Designing a minibinder against the phosphatase SixA

How can a small helical protein grip a surface rich in charged and polar groups? This site on bacterial SixA, a putative phosphohistidine phosphatase, mixes arginines, lysines and histidines with acids and a tryptophan, and every polar group that a binder buries needs a partner in place of water. No assay lies behind this account: all structures and binding outcomes are predicted by a model.

Target sequence: MIVRHAKSDWDNAGISDFDRPLNHRGFKSASEMAQRLHKKGIVPQYLLSSPALRARTTASIFAETLNLAGPSYNQSIYEANYPALLHIINNLPDAYQFVALFGHNPGLSDLLYNLTGQIYDMPTCAIAVVDFDIDSWKEVSGGTGNISYYDYPKNGD

Starting binder: MAKLLKAMKKELAAIGPGEPPSPRQTDNLMELAEQIIDDLEEMAKERGDEELAALVKELYEELKQARINGRIKEFAQKLAAIAAEQLRQ

Modelled complex:
């Protein structure tokens, strides 16, 4: 599962990019999107997030709503490109079969395209579940994935 | 919307001449664009402005295409001009 961070607060120009918090729309949409996953029984075993405040807060809302342990963090997800994200995926523990990755564009959109060959839009708090017919995360590579679920806050509007 | 527009203009100004936006600038411009269009949608509803409501639908589709094709800088510049016009009313 890949998730783009929810909407952030732009009212305070003095805050660094890393520390920019979610706004009211972001908290609402992250809660709503996590509730959609819960209703469908789409629940990851492990949450891995960028440590940037907007991404880790989105991941924490998902963990709470889905009754999961709090997310783990990897600094390399922050502003990562496709090769960096693929490397992170290839080093995931094989004890988990279903992992959620919380991050940023354009890296997440590029990752989705390279793994699946499919062009999907990734608005804020978009969710894409990618299935792989593999035995280890080390085998994840370009073209090995298929999208089984895709949603975003304004989907169906 | 004034603060979102100010933030978008600052992000656009930080992109070097002839340079593509960085990953951070790209992520931020995409999000700012979404939120500006959300504010335009609320304005259209509050004003009962059906012409603006139709434009909002077109802007969401254009943003989707800008995210897919990577032309977020050009779209953000267009959107900033539209938002500035709406703030003058």
């Amino acid at each position: 599962m890949i998730v783009r961070h929810a909407k952030s607060d732009w009212d305070n120009a003095g805050i660094s990019d890393f520390d920019r918090p979610l706004n009211h729309r972001g908290f609402k949409s992250a809660s709503e999107m996590a509730q959609r996953l819960h209703k469908k029984g789409i629940v990851p075993q492990y949450l891995l997030s960028s440590p940037a405040l907007r991404a880790r807060t989105t991941a924490s809302i998902f963990a709470e709503t889905l009754n999961l342990a709090g997310p783990s963090y990897n600094q390399s997800i922050y502003e990562a490109n496709y090769p960096a994200l693929l490397h992170i995926i290839n080093n995931l523990p094989d004890a988990y079969q279903f992992v959620a990755l919380f991050g940023h564009n354009p890296g997440l959109s590029d990752l989705l395209y390279n793994l699946t060959g499919q062009i999907y839009d990734m608005p804020t708090c978009a969710i894409a579940v990618v299935d792989f017919d593999i035995d280890s995360w080390k085998e994840v590579s370009g073209g090995t994935g298929n999208i089984s679920y895709y949603d975003y806050p304004k989907n169906g509007d | 919307m004034a603060k979102l527009l100010k933030a978008m203009k600052k992000e656009l100004a930080a992109i070097g001449p002839g340079e593509p936006p960085s990953p951070r600038q790209t992520d931020n411009l995409m999000e700012l664009a979404e939120q500006i269009i959300d504010d335009l949608e609320e304005m259209a509803k509050e004003r009962g402005d059906e012409e603006l409501a139709a434009l909002v639908k077109e802007l969401y589709e254009e943003l989707k295409q800008a995210r897919i094709n990577g032309r977020i800088k050009e779209f953000a510049q267009k959107l900033a001009a539209i938002a500035a016009e709406q703030l003058r009313q």

Each round makes a replacement in the binder's parent sequence, meaning the best design so far. A replacement carries forward only if it scores above that parent.

1. Q: Binder E31, in helix 2, pairs with target R20, hydrogen-bonds to S8 and W10, and rests against K7 and T124. What does E31D do? A: It scores about level with the parent sequence. Aspartate keeps the hydrogen bonds and the T124 contact but gives up K7 and R20, suggesting that the salt bridge is dispensable.

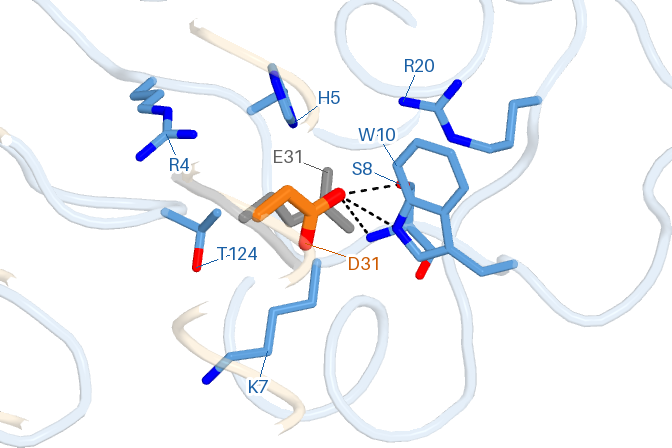
E31D, with the old side chain gray, the new one orange, and target residues including S8, W10 and R20 blue. Here and below, any dashes link polar atoms that lie close in one sampled model; the discussion ignores those that don't recur across predictions.

2. Q: How does E31L fare, putting leucine where glutamate bonds to target S8, W10 and R20? A: This design scores far below the parent. The model cannot place the binder reliably, so there are no new contacts to interpret. Leucine's inability to make side-chain hydrogen bonds is a plausible cause.

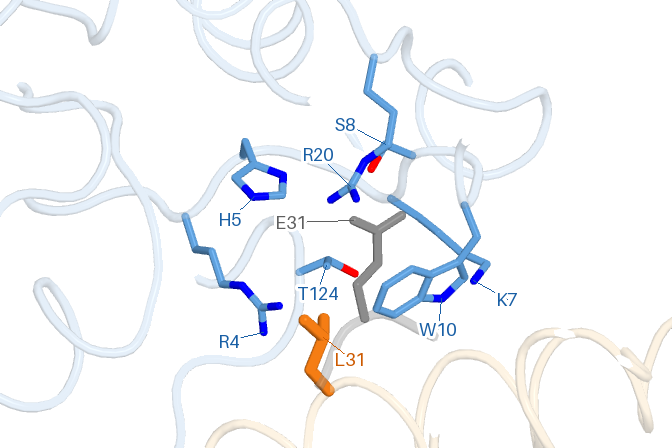
E31L, shown with target S8, W10, R20 and T124.

3. Q: Binder D27, in helix 2, forms salt bridges with target R4 and R54 and hydrogen bonds with H5, H104 and the N105 backbone. What follows from D27V? A: It scores below the parent. Valine only grazes target N105 and P106, and binder R24, T26 and N28 also lose contacts. New salt bridges from binder K3 and K64 to target D11 and D121, respectively, apparently cannot make up for removing the acid from this basic pocket.

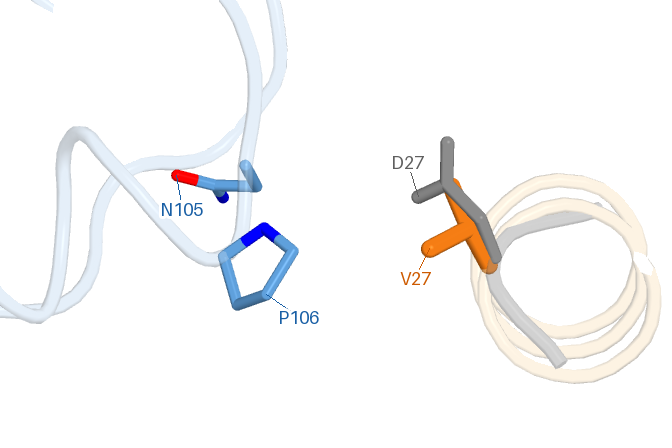
D27V with target N105 and P106, the old binder overlaid on the new pose.

4. Q: In helix 3, binder K64 lies against target D121. Does K64S matter? A: The design scores much like its parent. Serine hydrogen-bonds to D121, perhaps an even trade for the lysine contact.

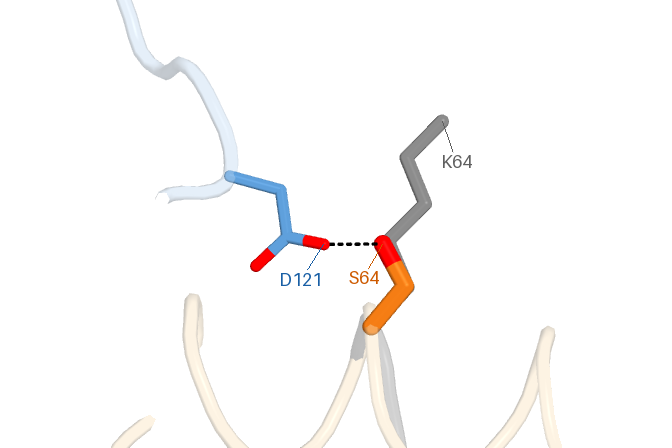
K64S beside target D121.

5. Q: Binder R24, in helix 2, makes salt bridges with target D17 and E79. What happens with R24I? A: The variant scores below the parent sequence. Isoleucine touches target Y78 and E79, but a hydrocarbon cannot pair with acids, which probably explains the drop.

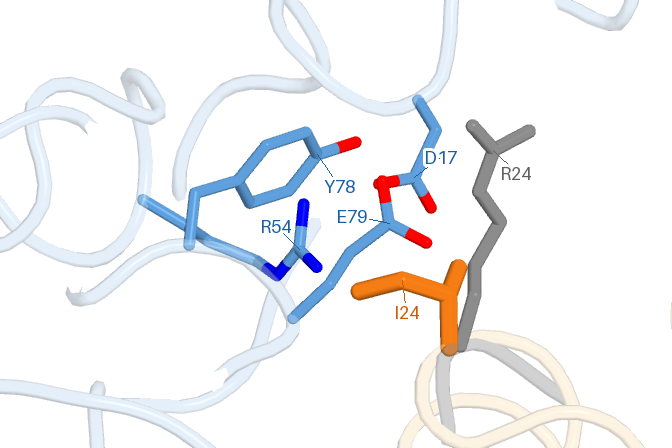
R24I among target D17, R54, Y78 and E79.

6. Q: Binder P23, in helix 2, only brushes target E79, N105 and P106. How does P23N compare? A: It scores above the parent and becomes the new parent sequence. Asparagine hydrogen-bonds to the backbone of target E79 and sits against P106. The gain likely comes from giving a loosely engaged position a hydrogen-bond donor, which proline lacks.

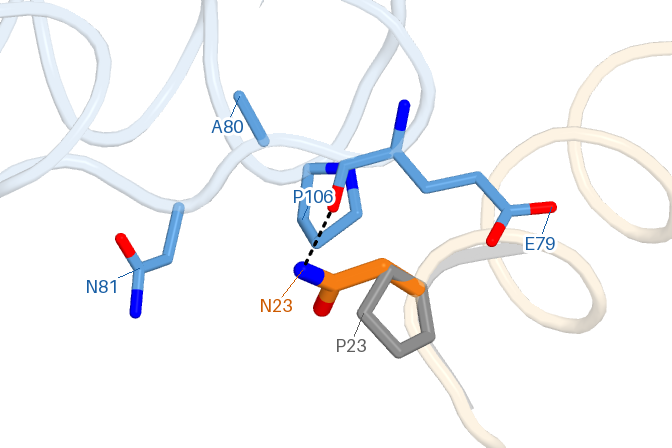
P23N with target E79, A80, N81 and P106.

7. Q: Binder E42, in helix 2, pairs with target R25. What does E42D change? A: The two designs score about equally. Aspartate keeps the salt bridge, so the shorter acid seems to have enough reach.

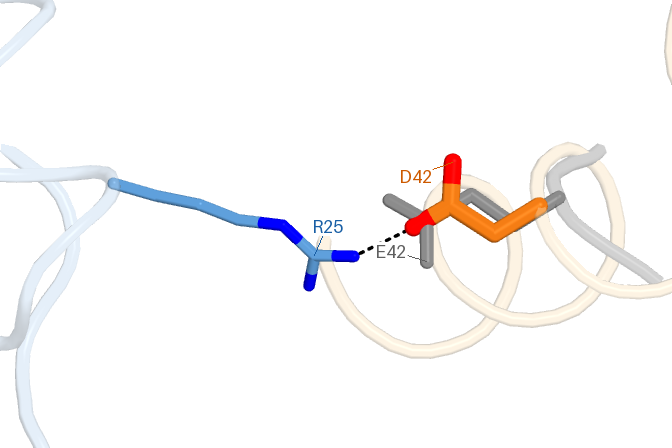
E42D beside target R25.

8. Q: In the current parent, binder E34 of helix 2 pairs with target R4 and K7, hydrogen-bonds to T124 and touches P123. What comes of E34Y? A: It scores far below the parent. Tyrosine stays against P123 and bonds to target D121, but the salt bridges and T124 bonds vanish. Binder D27 loses target H5 and H104, and binder E31 its bond to W10, while binder R67 picks up target S109 and D110. The bulky, neutral ring appears to shift the wider interface.

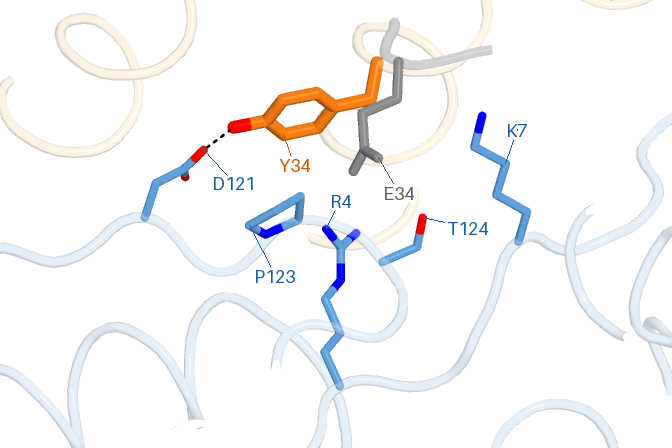
E34Y with target R4, K7, D121, P123 and T124.

9. Q: Binder M30, in helix 2, leans on target N105. How does M30Q fare? A: Scoring above the parent, it joins P23N in the parent sequence. Glutamine hydrogen-bonds to target R4 and N105. An amide probably suits these polar neighbors better than methionine's similarly sized but greasy chain.

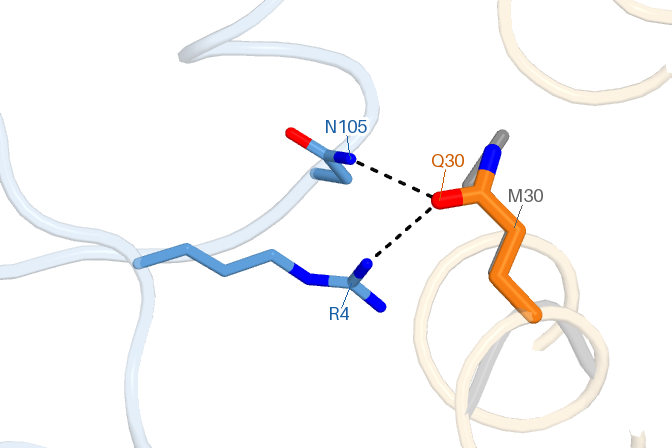
M30Q with target R4 and N105.

10. Q: Binder N23 bonds to the backbone of target E79 and touches P106. What does lengthening it through N23Q do? A: The result scores about level, so asparagine stays. Glutamine bonds to the backbone of target A80 instead and contacts E79, N81 and P106. Either amide seems able to find a backbone partner in this loop.

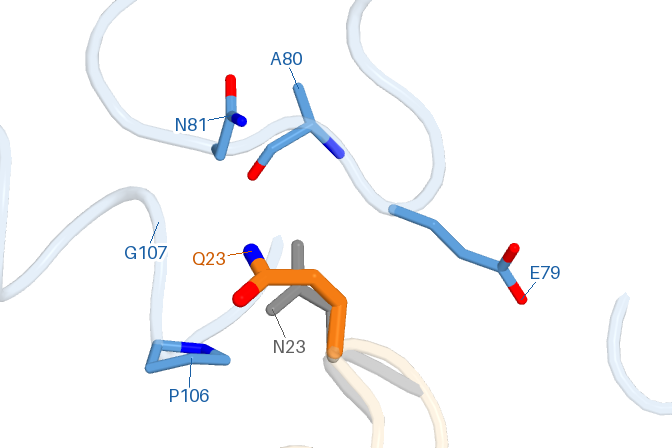
N23Q with target E79, A80, N81 and P106.

11. Q: Binder N28, in helix 2, hydrogen-bonds to target D17 and R20 and lies against W10. What is the effect of N28W? A: The design scores far below its parent. Tryptophan still touches W10 and bonds to D17, but the R20 bond is gone. Binder N23 also loses its bond to target E79, and binder D27 its hold on H5 and H104, suggesting that the large ring pushes the helix out of place.

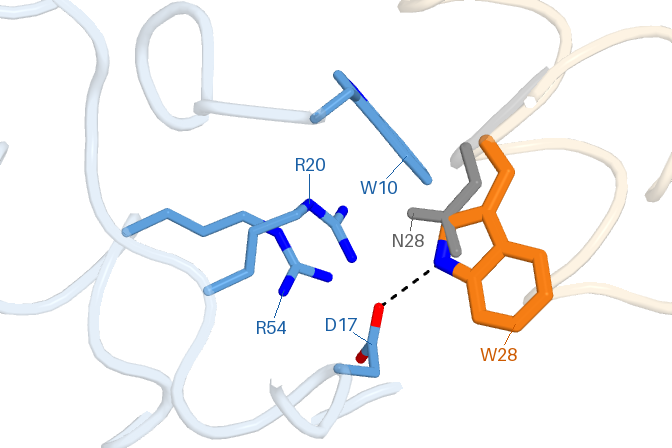
N28W among target W10, D17, R20 and R54.

12. Q: In helix 1, binder L4 rests on target W10. How does L4Q compare? A: It scores on a par with the parent. Glutamine also rests on W10, so this contact may not require leucine. Binder E34 stops packing against target K7, at no evident cost.

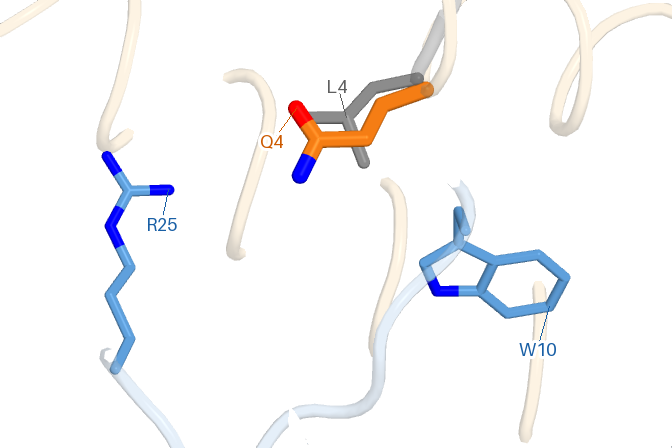
L4Q with target W10 and R25.

13. Q: Binder Y60, in helix 3, lies against target K154. What happens when Y60F removes its hydroxyl? A: Parent and variant score alike. Phenylalanine keeps the K154 contact, which suggests that the ring is sufficient.

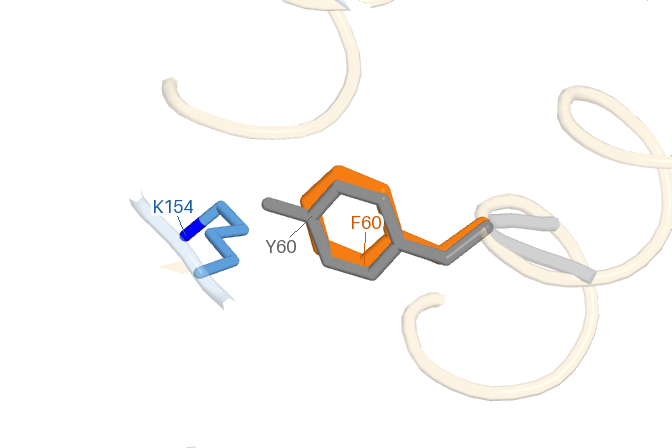
Y60F beside target K154.

14. Q: Binder K64 still touches target D121. What does K64R bring? A: It scores roughly even with the parent sequence. Arginine makes the same contact, and since serine also serves, this position probably contributes little.

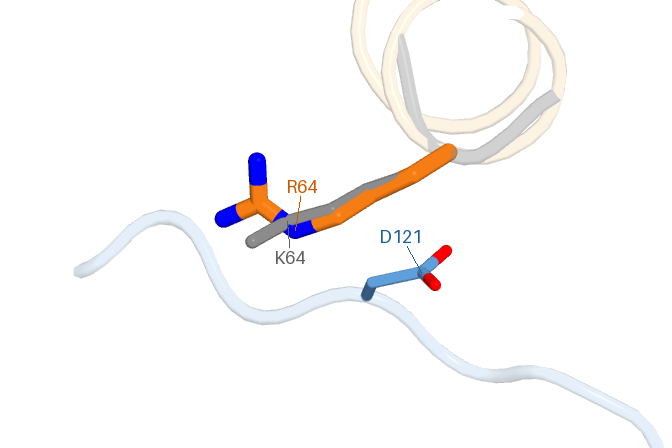
K64R beside target D121.

15. Q: In the current parent, binder E31 bonds to target S8 and W10 and touches K7 and T124, without an R20 salt bridge. How does E31D fare in this setting? A: Again it scores about level. Aspartate retains all but the K7 contact, supporting the idea that the hydrogen bonds matter most. Binder I68 gains contact with target D121, and binder R67 no longer sits close to the like-charged target R4, with no net benefit.

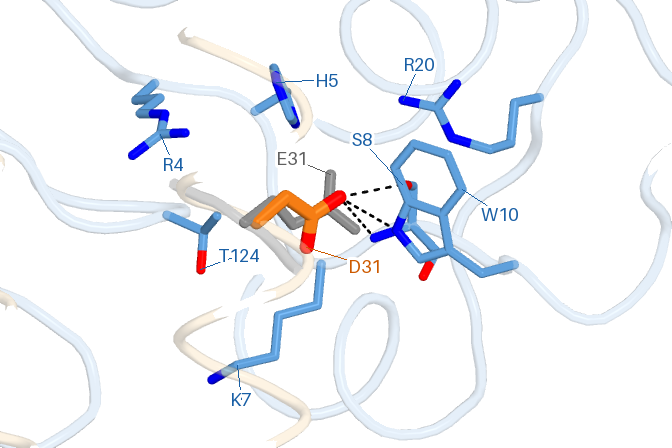
E31D with target K7, S8, W10 and T124.

16. Q: Binder D27 engages target R4, H5, R54, H104 and N105. What does D27Y do? A: This variant scores far below the parent. Tyrosine merely lies against target N105 and P106. Binder N23, N28 and Q30 lose their respective bonds to target E79, D17 and R4, although binder E31 regains its salt bridge to R20. As with valine, the missing carboxylate is the likely cause, perhaps compounded by bulk.

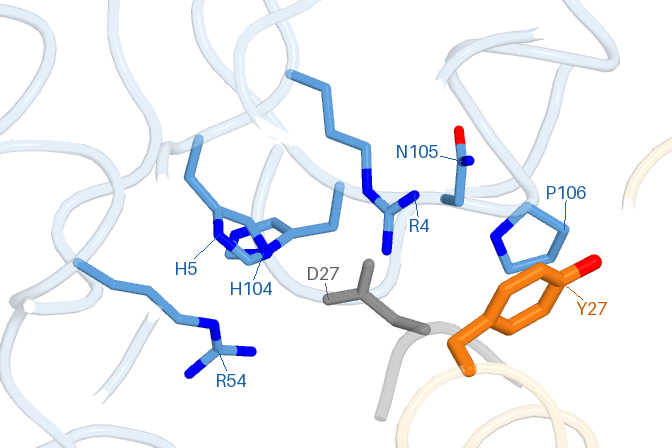
D27Y with target R4, H5, R54, H104, N105 and P106.

17. Q: Binder T26, in helix 2, sits against target P106. Does T26I make a difference? A: It scores about the same as the parent, so threonine stays. Isoleucine also contacts P106, and either branched side chain appears adequate.

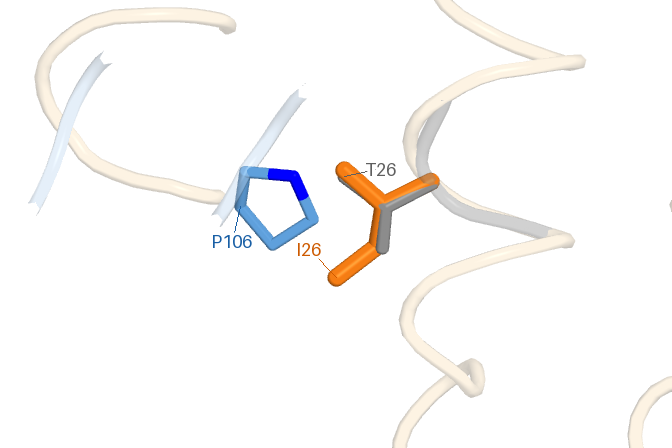
T26I beside target P106.

The best design carries P23N+M30Q. It scores far above the starting binder, and its interface is predicted with confidence.

Final binder: MAKLLKAMKKELAAIGPGEPPSNRQTDNLQELAEQIIDDLEEMAKERGDEELAALVKELYEELKQARINGRIKEFAQKLAAIAAEQLRQ

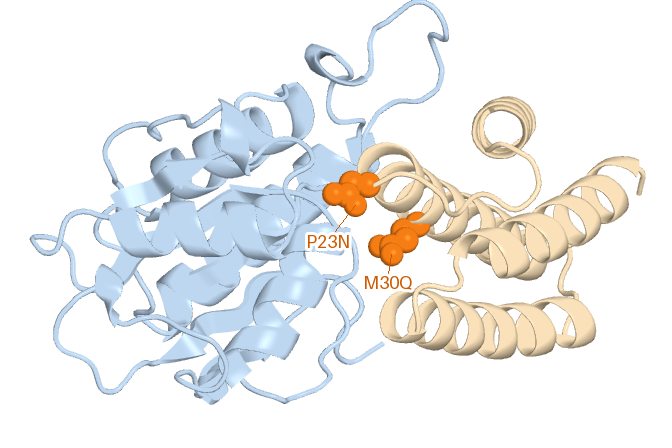
The final complex, with the target pale blue, the binder pale orange and the P23N+M30Q side chains as orange spheres.

What does SixA want from a binder? The predictions favor a polar face on helix 2, centered on an aspartate at binder position 27 that meets target R4, R54, H5 and H104, much as a phosphate might. They also favor an acid of either length at 31 for target S8 and W10, glutamate at 34 for target K7 and T124, arginine at 24 for target D17 and E79, and a compact asparagine at 28 for target D17 and R20. Amides improve predicted binding at 23, facing the backbone of the target's E79 loop, and at 30, facing target R4 and N105.

Binder positions 4, 26, 42, 60 and 64 tolerate the replacements tried but gain nothing from them. The changes to avoid, by these predictions, are aliphatic side chains in place of the charges at 24, 27 and 31, and large aromatic rings at 27, 28 and 34, where the modelled disruption spreads to neighboring hydrogen bonds.